# Fitting a nanobody to a nucleotidyltransferase domain-containing protein

Target, a nucleotidyltransferase domain-containing protein or one domain of it: MRVERVLREFVEECKKRFGENLVSVVLFGSRVKGYASEFSDYDVLIIAKDLPDIKERLDLVSSIEDKIFEKYRIKISSILLEPEEIFEPINPLLFGVLTGHKVLFGREKFNENLSKAKKWIDKMDPVYFEGGREWRIKDLI

Starting nanobody: QVQLQESGGGLVQPGGSLRLSCAASGTTVSSSNMGWYRQAPGKERELVASIFTYSSPYYAESVEGRFTISRDNVKNTLYLQMNSLKPEDTAMYYCRDYRSKSWGQGTQVTVSS

Here is the predicted structure of the unmutated complex.
């Protein structure tokens, strides 16, 4: 499958960039949930440690995204966050990811981080709204 | 507390070379994600190069092939080797530790004929 090979190459570029600081790479959004068009981006969450400020992260990921686009004409839209910016405290982006995702790299560490966040999820009992539907987050973990 | 001190700047002719140093205390350079930045007069500070633990460095397109970021673990120092310098490389250069978000005070590089 061409797309699976492309996503594996994207993960390899992330490994080159972030090394041991790369925690997880997660596909989410319309391409996983089944409502993508042929023109939809592939939405990817990249979790890595000890990153520069948000504005400087665009340069780190856009060079990888551009390389993939020029080679394969596949558009990847990535978000680059530290574990502390999505798991503790929990970022609402995580809720959207949990409603449909595929872990491309670092599944064990992704699940470990979710386990650490579980006490907060149980205590807050957060609700997520997407596409006219209400999700109770604790039902997804 | 992390403290960073840059040195090695100066006046150099086009085509020349300089090596910048960033001496660190309060952190171990060999295990730190760090970067070099620069700010030219009237411009925003921009990322020049980053080094991540056990990975290949990142370089801005404008300096790729001319600059090299490296570490000296014995001296606990981050370096930026700058070759083939151009007038547009003229700027104040800063190092940064990403975990602590600390900056150094900067060292001036001026490339002029």
């Amino acid at each position: 499958m061409r797309v699976e090979r492309v996503l594996r190459e994207f993960v390899e570029e992330c490994k080159k960039r972030f090394g041991e600081n790369l925690v997880s790479v997660v596909l989410f959004g319309s391409r996983v949930k089944g409502y993508a068009s042929e023109f939809s981006d592939y939405d990817v969450l990249i979790i890595a440690k000890d990153l520069p400020d948000i504005k400087e992260r665009l340069d780190l990921v856009s060079s990888i995204e551009d390389k993939i686009f020029e080679k394969y004409r596949i558009k990847i839209s990535s978000i680059l966050l530290e574990p502390e910016e999505i798991f503790e405290p929990i970022n609402p982006l995580l809720f959207g990811v949990l409603t449909g995702h595929k872990v491309l790299f670092g599944r064990e560490k992704f699940n470990e981080n979710l386990s650490k966040a579980k006490k907060w999820i149980d205590k807050m009992d957060p609700v997520y709204f997407e596409g006219g539907r209400e999700w109770r987050i604790k039902d997804l973990i | 507390q992390v403290q960073l001190q840059e040195s090695g700047g100066g006046l150099v002719q086009p085509g020349g070379s300089l090596r910048l140093s960033c001496a660190a205390s309060g952190t171990t350079v060999s295990s730190s994600n760090m970067g070099w930045y620069r700010q030219a007069p009237g411009k925003e500070r921009e990322l020049v190069a980053s080094i991540f633990t056990y990975s290949s460095p990142y370089y801005a397109e404008s300096v790729e092939g001319r600059f090299t970021i490296s570490r000296d673990n014995v001296k606990n120092t981050l370096y930026l080797q700058m070759n083939s310098l151009k007038p547009e490389d003229t700027a104040m250069y800063y190092c940064r530790d990403y975990r602590s978000k600390s900056w150094g005070q900067g060292t001036q590089v001026t490339v002029s004929s």

The site spans two stretches of the target. One runs from helical K16, R17 and F18 into the G19–E20–N21 loop. The other leads from strand residue K49 through the D50–L51–P52–D53 loop to a helix bearing K55, E56, D59, L60 and S63.

All structures and binding outcomes here are computed, and none is measured. Nanobody numbering is sequential along the chain. The starting design, our initial running best, cannot be placed on the target with confidence.

## Trial 1: S56P

The binder's S56, in CDR2, has no reliable contacts to describe. With proline there, the design is less likely to bind, by the model. Its placement stays uncertain. Proline restricts the backbone and removes an amide hydrogen, either of which might matter.

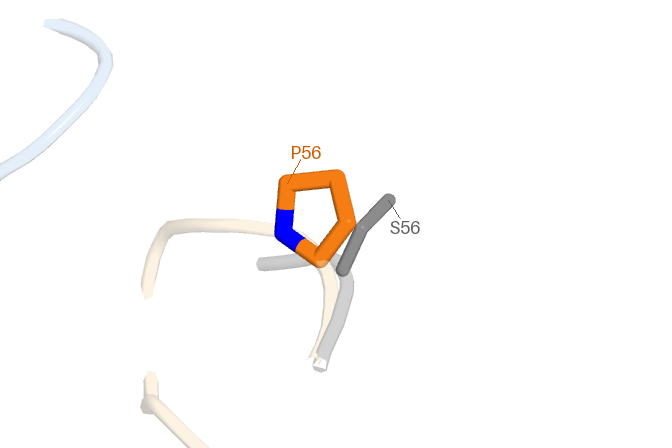
S56P, with the old binder overlaid on the new pose, the old side chain gray and the new orange; target residues, blue in close-ups, are too distant to appear. Throughout, dashed lines are the polar contacts of just the one model drawn; the text follows the consensus of the predictions, so the two can differ.

## Trial 2: S55R

Next door in CDR2, S55 also lacks a known partner. The model rates the arginine variant less likely to bind than the start. No trustworthy pose emerges, so contacts cannot say whether bulk or charge is responsible.

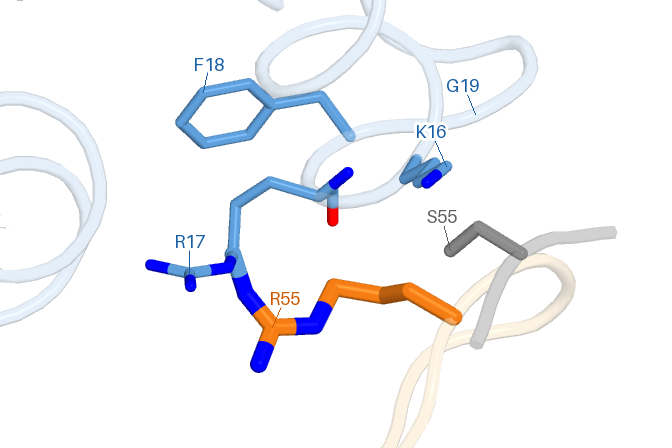
S55R with target K16, R17, F18 and G19.

## Trial 3: Y54W

This swap enlarges the ring of CDR2's Y54, whose contacts are unknown. Binding becomes less likely in the prediction. The nanobody still has no settled position, which leaves the reason open.

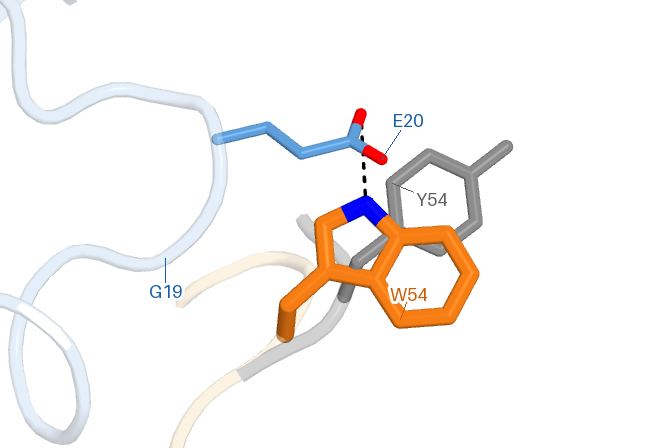
Y54W with target G19 and E20.

## Trial 4: Y98L

In CDR3, Y98 has no dependable contacts in the starting design. Leucine leaves the nanobody less likely to bind, by the model, so the start remains the running best. The pose is too uncertain to show what losing the ring and hydroxyl costs.

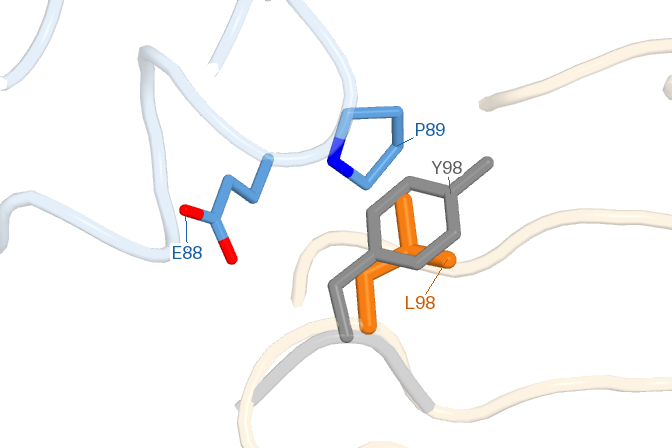
Y98L with target E88 and P89, the old binder overlaid on the new pose.

## Trial 5: Y54R

Here the binder's Y54, still without an assigned partner, becomes arginine. This design is more likely to bind, by the model, and becomes the running best. A confident pose appears, with R54 lying against target E20 and forming a salt bridge to it. Since tryptophan did not help, a complementary charge seems to matter more here than bulk.

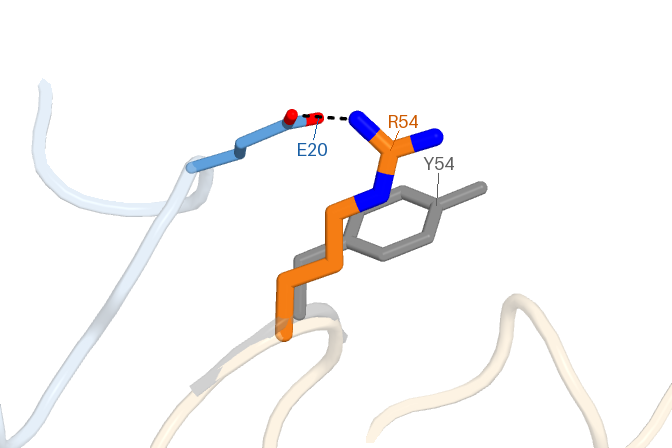
Y54R with target E20.

## Trial 6: Y98W

In the running best, the binder's Y98 rests on target D50, L51 and P52. Tryptophan makes binding far less likely in the model, and the pose becomes unreliable again. The larger ring may not fit against this loop. Leucine also fared worse, albeit in the starting design, suggesting that tyrosine's particular shape or hydroxyl matters.

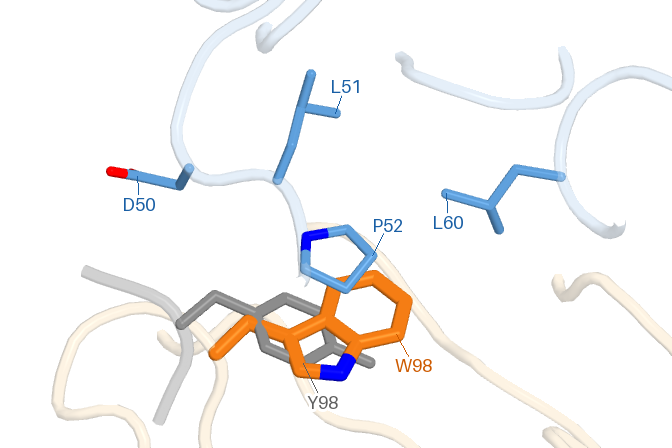
Y98W with target D50, L51, P52 and L60.

## Trial 7: S55G

The binder's S55 hydrogen-bonds to the backbone of target R17. With glycine, the model finds the design far more likely to bind, and Y54R+S55G becomes the running best.

G55 only grazes target K16, R17 and G19, and the gains lie elsewhere. Binder T53 now hydrogen-bonds to target E20, including a backbone-to-backbone bond, and framework E44 forms a salt bridge with target K55. Glycine's small size and backbone freedom probably let CDR2 settle against the target, which would also fit arginine's poorer showing here.

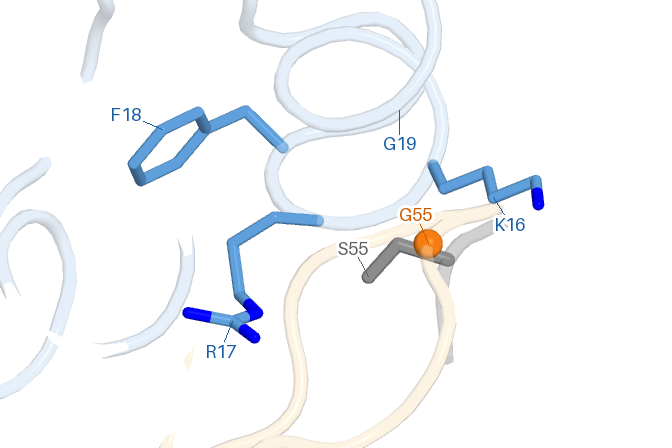
S55G with target K16, R17, F18 and G19.

## Trial 8: S56E

The binder's S56 now shares a backbone-to-backbone hydrogen bond with target K16. By the model, the glutamate variant is about as likely to bind, and the running best stands. E56 keeps that bond and leans on K16, but forms no salt bridge. The useful contact apparently belongs to the main chain.

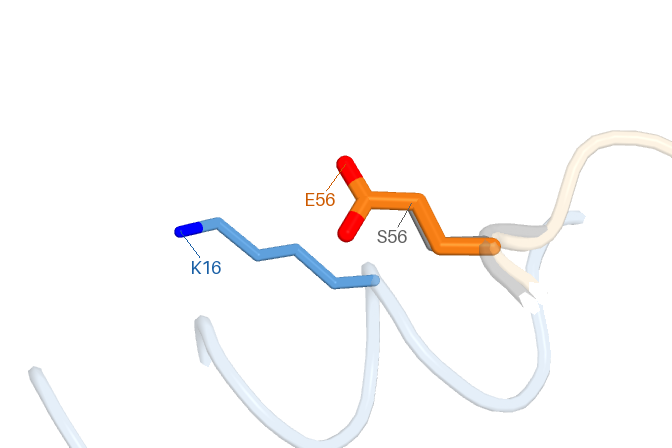
S56E with target K16.

## Trial 9: Y58I

The ring of Y58, in CDR2, lies against target R17, D59 and L60. The isoleucine variant is far less likely to bind, by the model.

I58 touches target D59 and L60 but not R17. Binder N33 loses hydrogen bonds to target N21 and the K49 backbone, and binder F52 leaves target F18. New contacts, from binder Y98 to target D50 and binder K101 to target E82, do not compensate. A shorter, branched side chain probably cannot span both helices as the ring does.

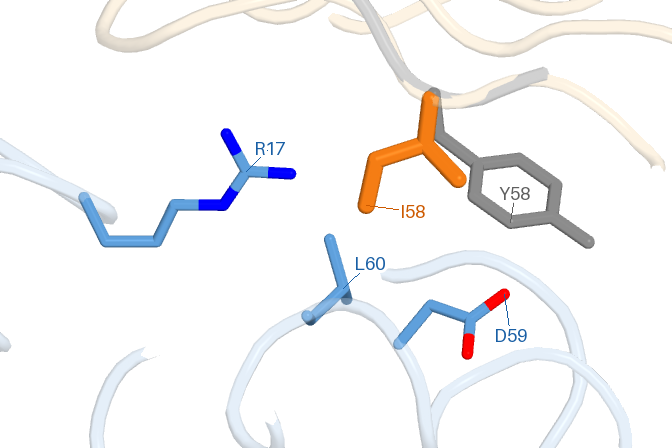
Y58I with target R17, D59 and L60, the old binder overlaid on the new pose.

## Trial 10: N33Q

In CDR1, N33 hydrogen-bonds to target N21 and the backbones of K49 and D50, and also sits against D50. Lengthening it to glutamine makes the design far less likely to bind in the prediction. The model can no longer place it confidently. The amide chemistry is unchanged, so crowding by the extra methylene is a plausible cause.

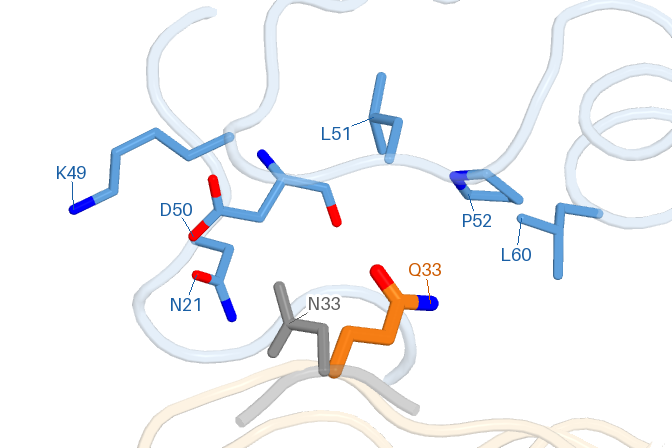
N33Q with target N21, K49, D50, L51, P52 and L60, the variant overlaid on the earlier pose.

## Trial 11: N33A

The same binder asparagine, with its hydrogen bonds to target N21, K49 and D50, now becomes alanine. The result is more likely to bind, by the model, making Y54R+S55G+N33A the running best.

A33 just brushes target N21 and D50. Binder T53 trades one hydrogen bond to target E20 for one from its own backbone to N21, and binder Y98 regains contact with D50. Taken with glutamine, this suggests a tight spot where leaving room for neighbors is worth more than asparagine's hydrogen bonds.

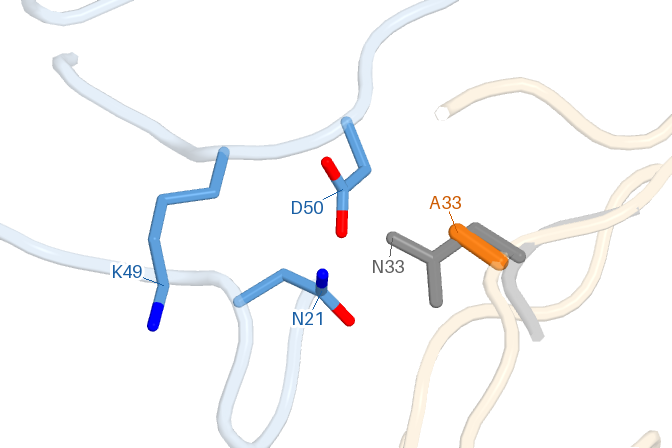
N33A with target N21, K49 and D50.

## Trial 12: R96Y

CDR3's R96 forms a salt bridge with target D53. Tyrosine leaves the design far less likely to bind, according to the model. Y96 finds no lasting partner and the pose shifts. Also gone are the hydrogen bond from binder Y37 to target E56 and the salt bridge from binder R99 to target D50. The R96–D53 pair probably anchors this side of the interface.

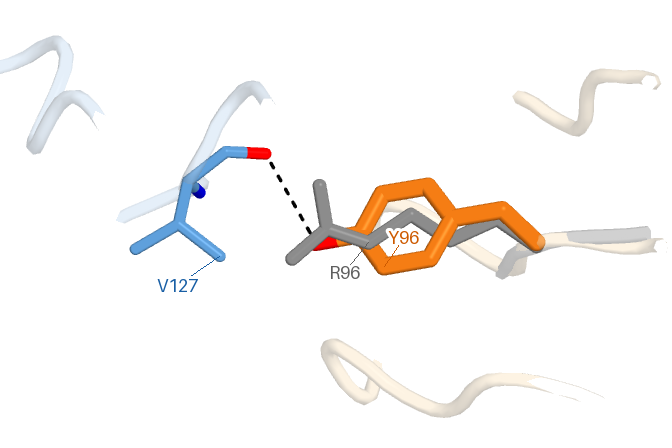
R96Y with target V127, the old binder overlaid on the new pose.

## Trial 13: S56D

The binder's S56 still meets target K16 backbone to backbone. Aspartate leaves the predicted likelihood of binding essentially unchanged, so serine stays. Like glutamate, D56 preserves the bond and touches K16 without a salt bridge. That supports a main-chain role, which proline may have disturbed.

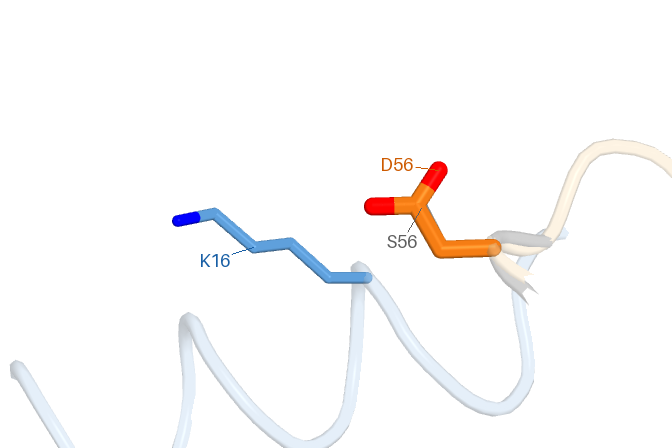
S56D with target K16.

## Trial 14: F52H

F52, in CDR2, nestles against target F18, N21, L51 and L60. The model judges the histidine variant less likely to bind. H52 keeps F18 and N21 and adds a hydrogen bond to the target's D50 backbone, but loses both leucines. This largely hydrophobic patch seems to suit a nonpolar ring better than a smaller, polar one.

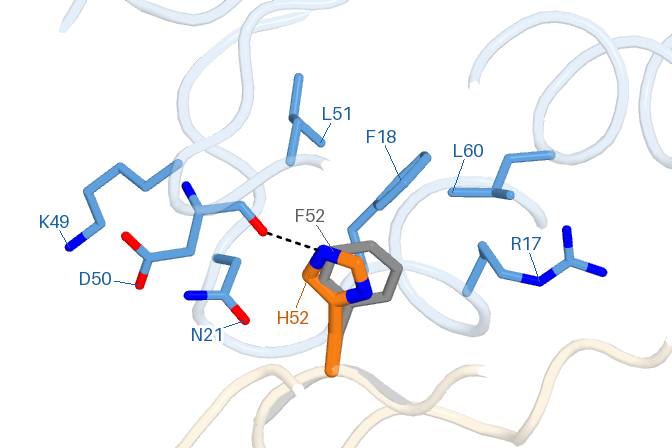
F52H with target R17, F18, N21, K49, D50, L51 and L60.

## Trial 15: Y58N

The binder's Y58, spanning target R17, D59 and L60, becomes asparagine. By the model, binding is far less likely.

N58 hydrogen-bonds to target R17 and touches R17 and L60, but misses D59. Binder S56 gains a hydrogen bond to the target's K16 backbone, while framework L47 loses contact with target E56. Neither isoleucine nor asparagine covers all three partners, so tyrosine's broad ring is probably what counts.

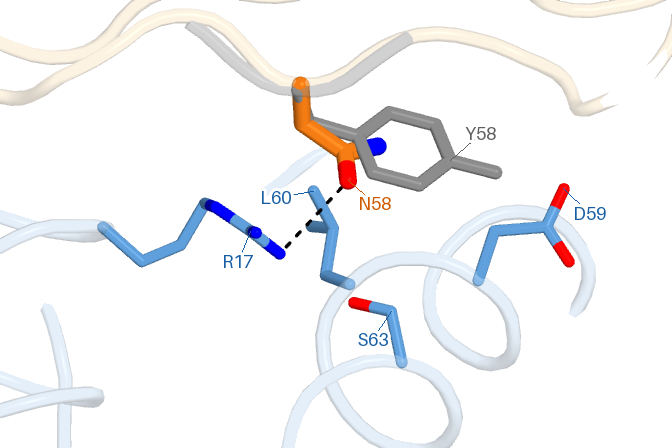
Y58N with target R17, D59, L60 and S63.

## What this target wants

The best design overall is N33A+Y54R+S55G. It has a confidently predicted interface and is far more likely to bind than the start, by the model.

Final nanobody: QVQLQESGGGLVQPGGSLRLSCAASGTTVSSSAMGWYRQAPGKERELVASIFTRGSPYYAESVEGRFTISRDNVKNTLYLQMNSLKPEDTAMYYCRDYRSKSWGQGTQVTVSS

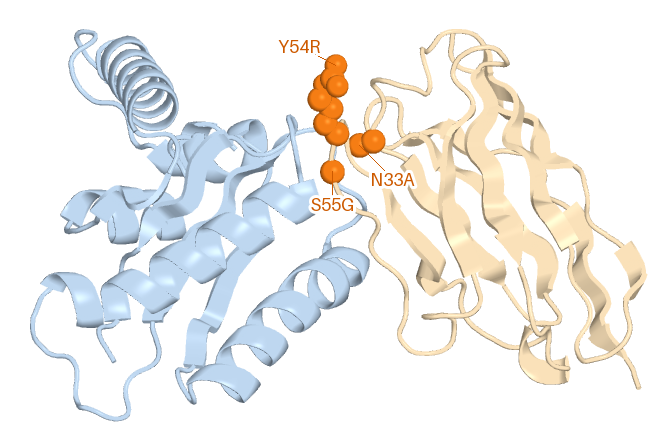
The final complex, with the target pale blue, the binder pale orange and side chains that differ from the start as orange spheres.

The predictions favor positive charges facing the target's acidic loop residues: binder R54 for E20, R96 for D53 and R99 for D50. They also favor aromatic rings: binder F52 on the patch around target F18, L51 and L60, Y58 across R17, D59 and L60, and Y98 on D50, L51 and P52.

CDR2 lies close enough for backbone hydrogen bonds, from binder T53 to target E20 and N21 and from binder S56 to target K16. Glycine at binder position 55 and alanine at 33 appear to permit that fit, while 56 accepts serine, aspartate or glutamate. The framework contributes too, though no swap tests it: binder Y37 and L47 meet target E56, and binder E44 pairs with target K55.

The predictions argue against longer side chains at binder positions 33 and 55, proline at 56, tryptophan at 54, tyrosine at 96, and the replacements tried for the rings at 52, 58 and 98. On this surface, an added hydrogen bond is not predicted to repay lost packing.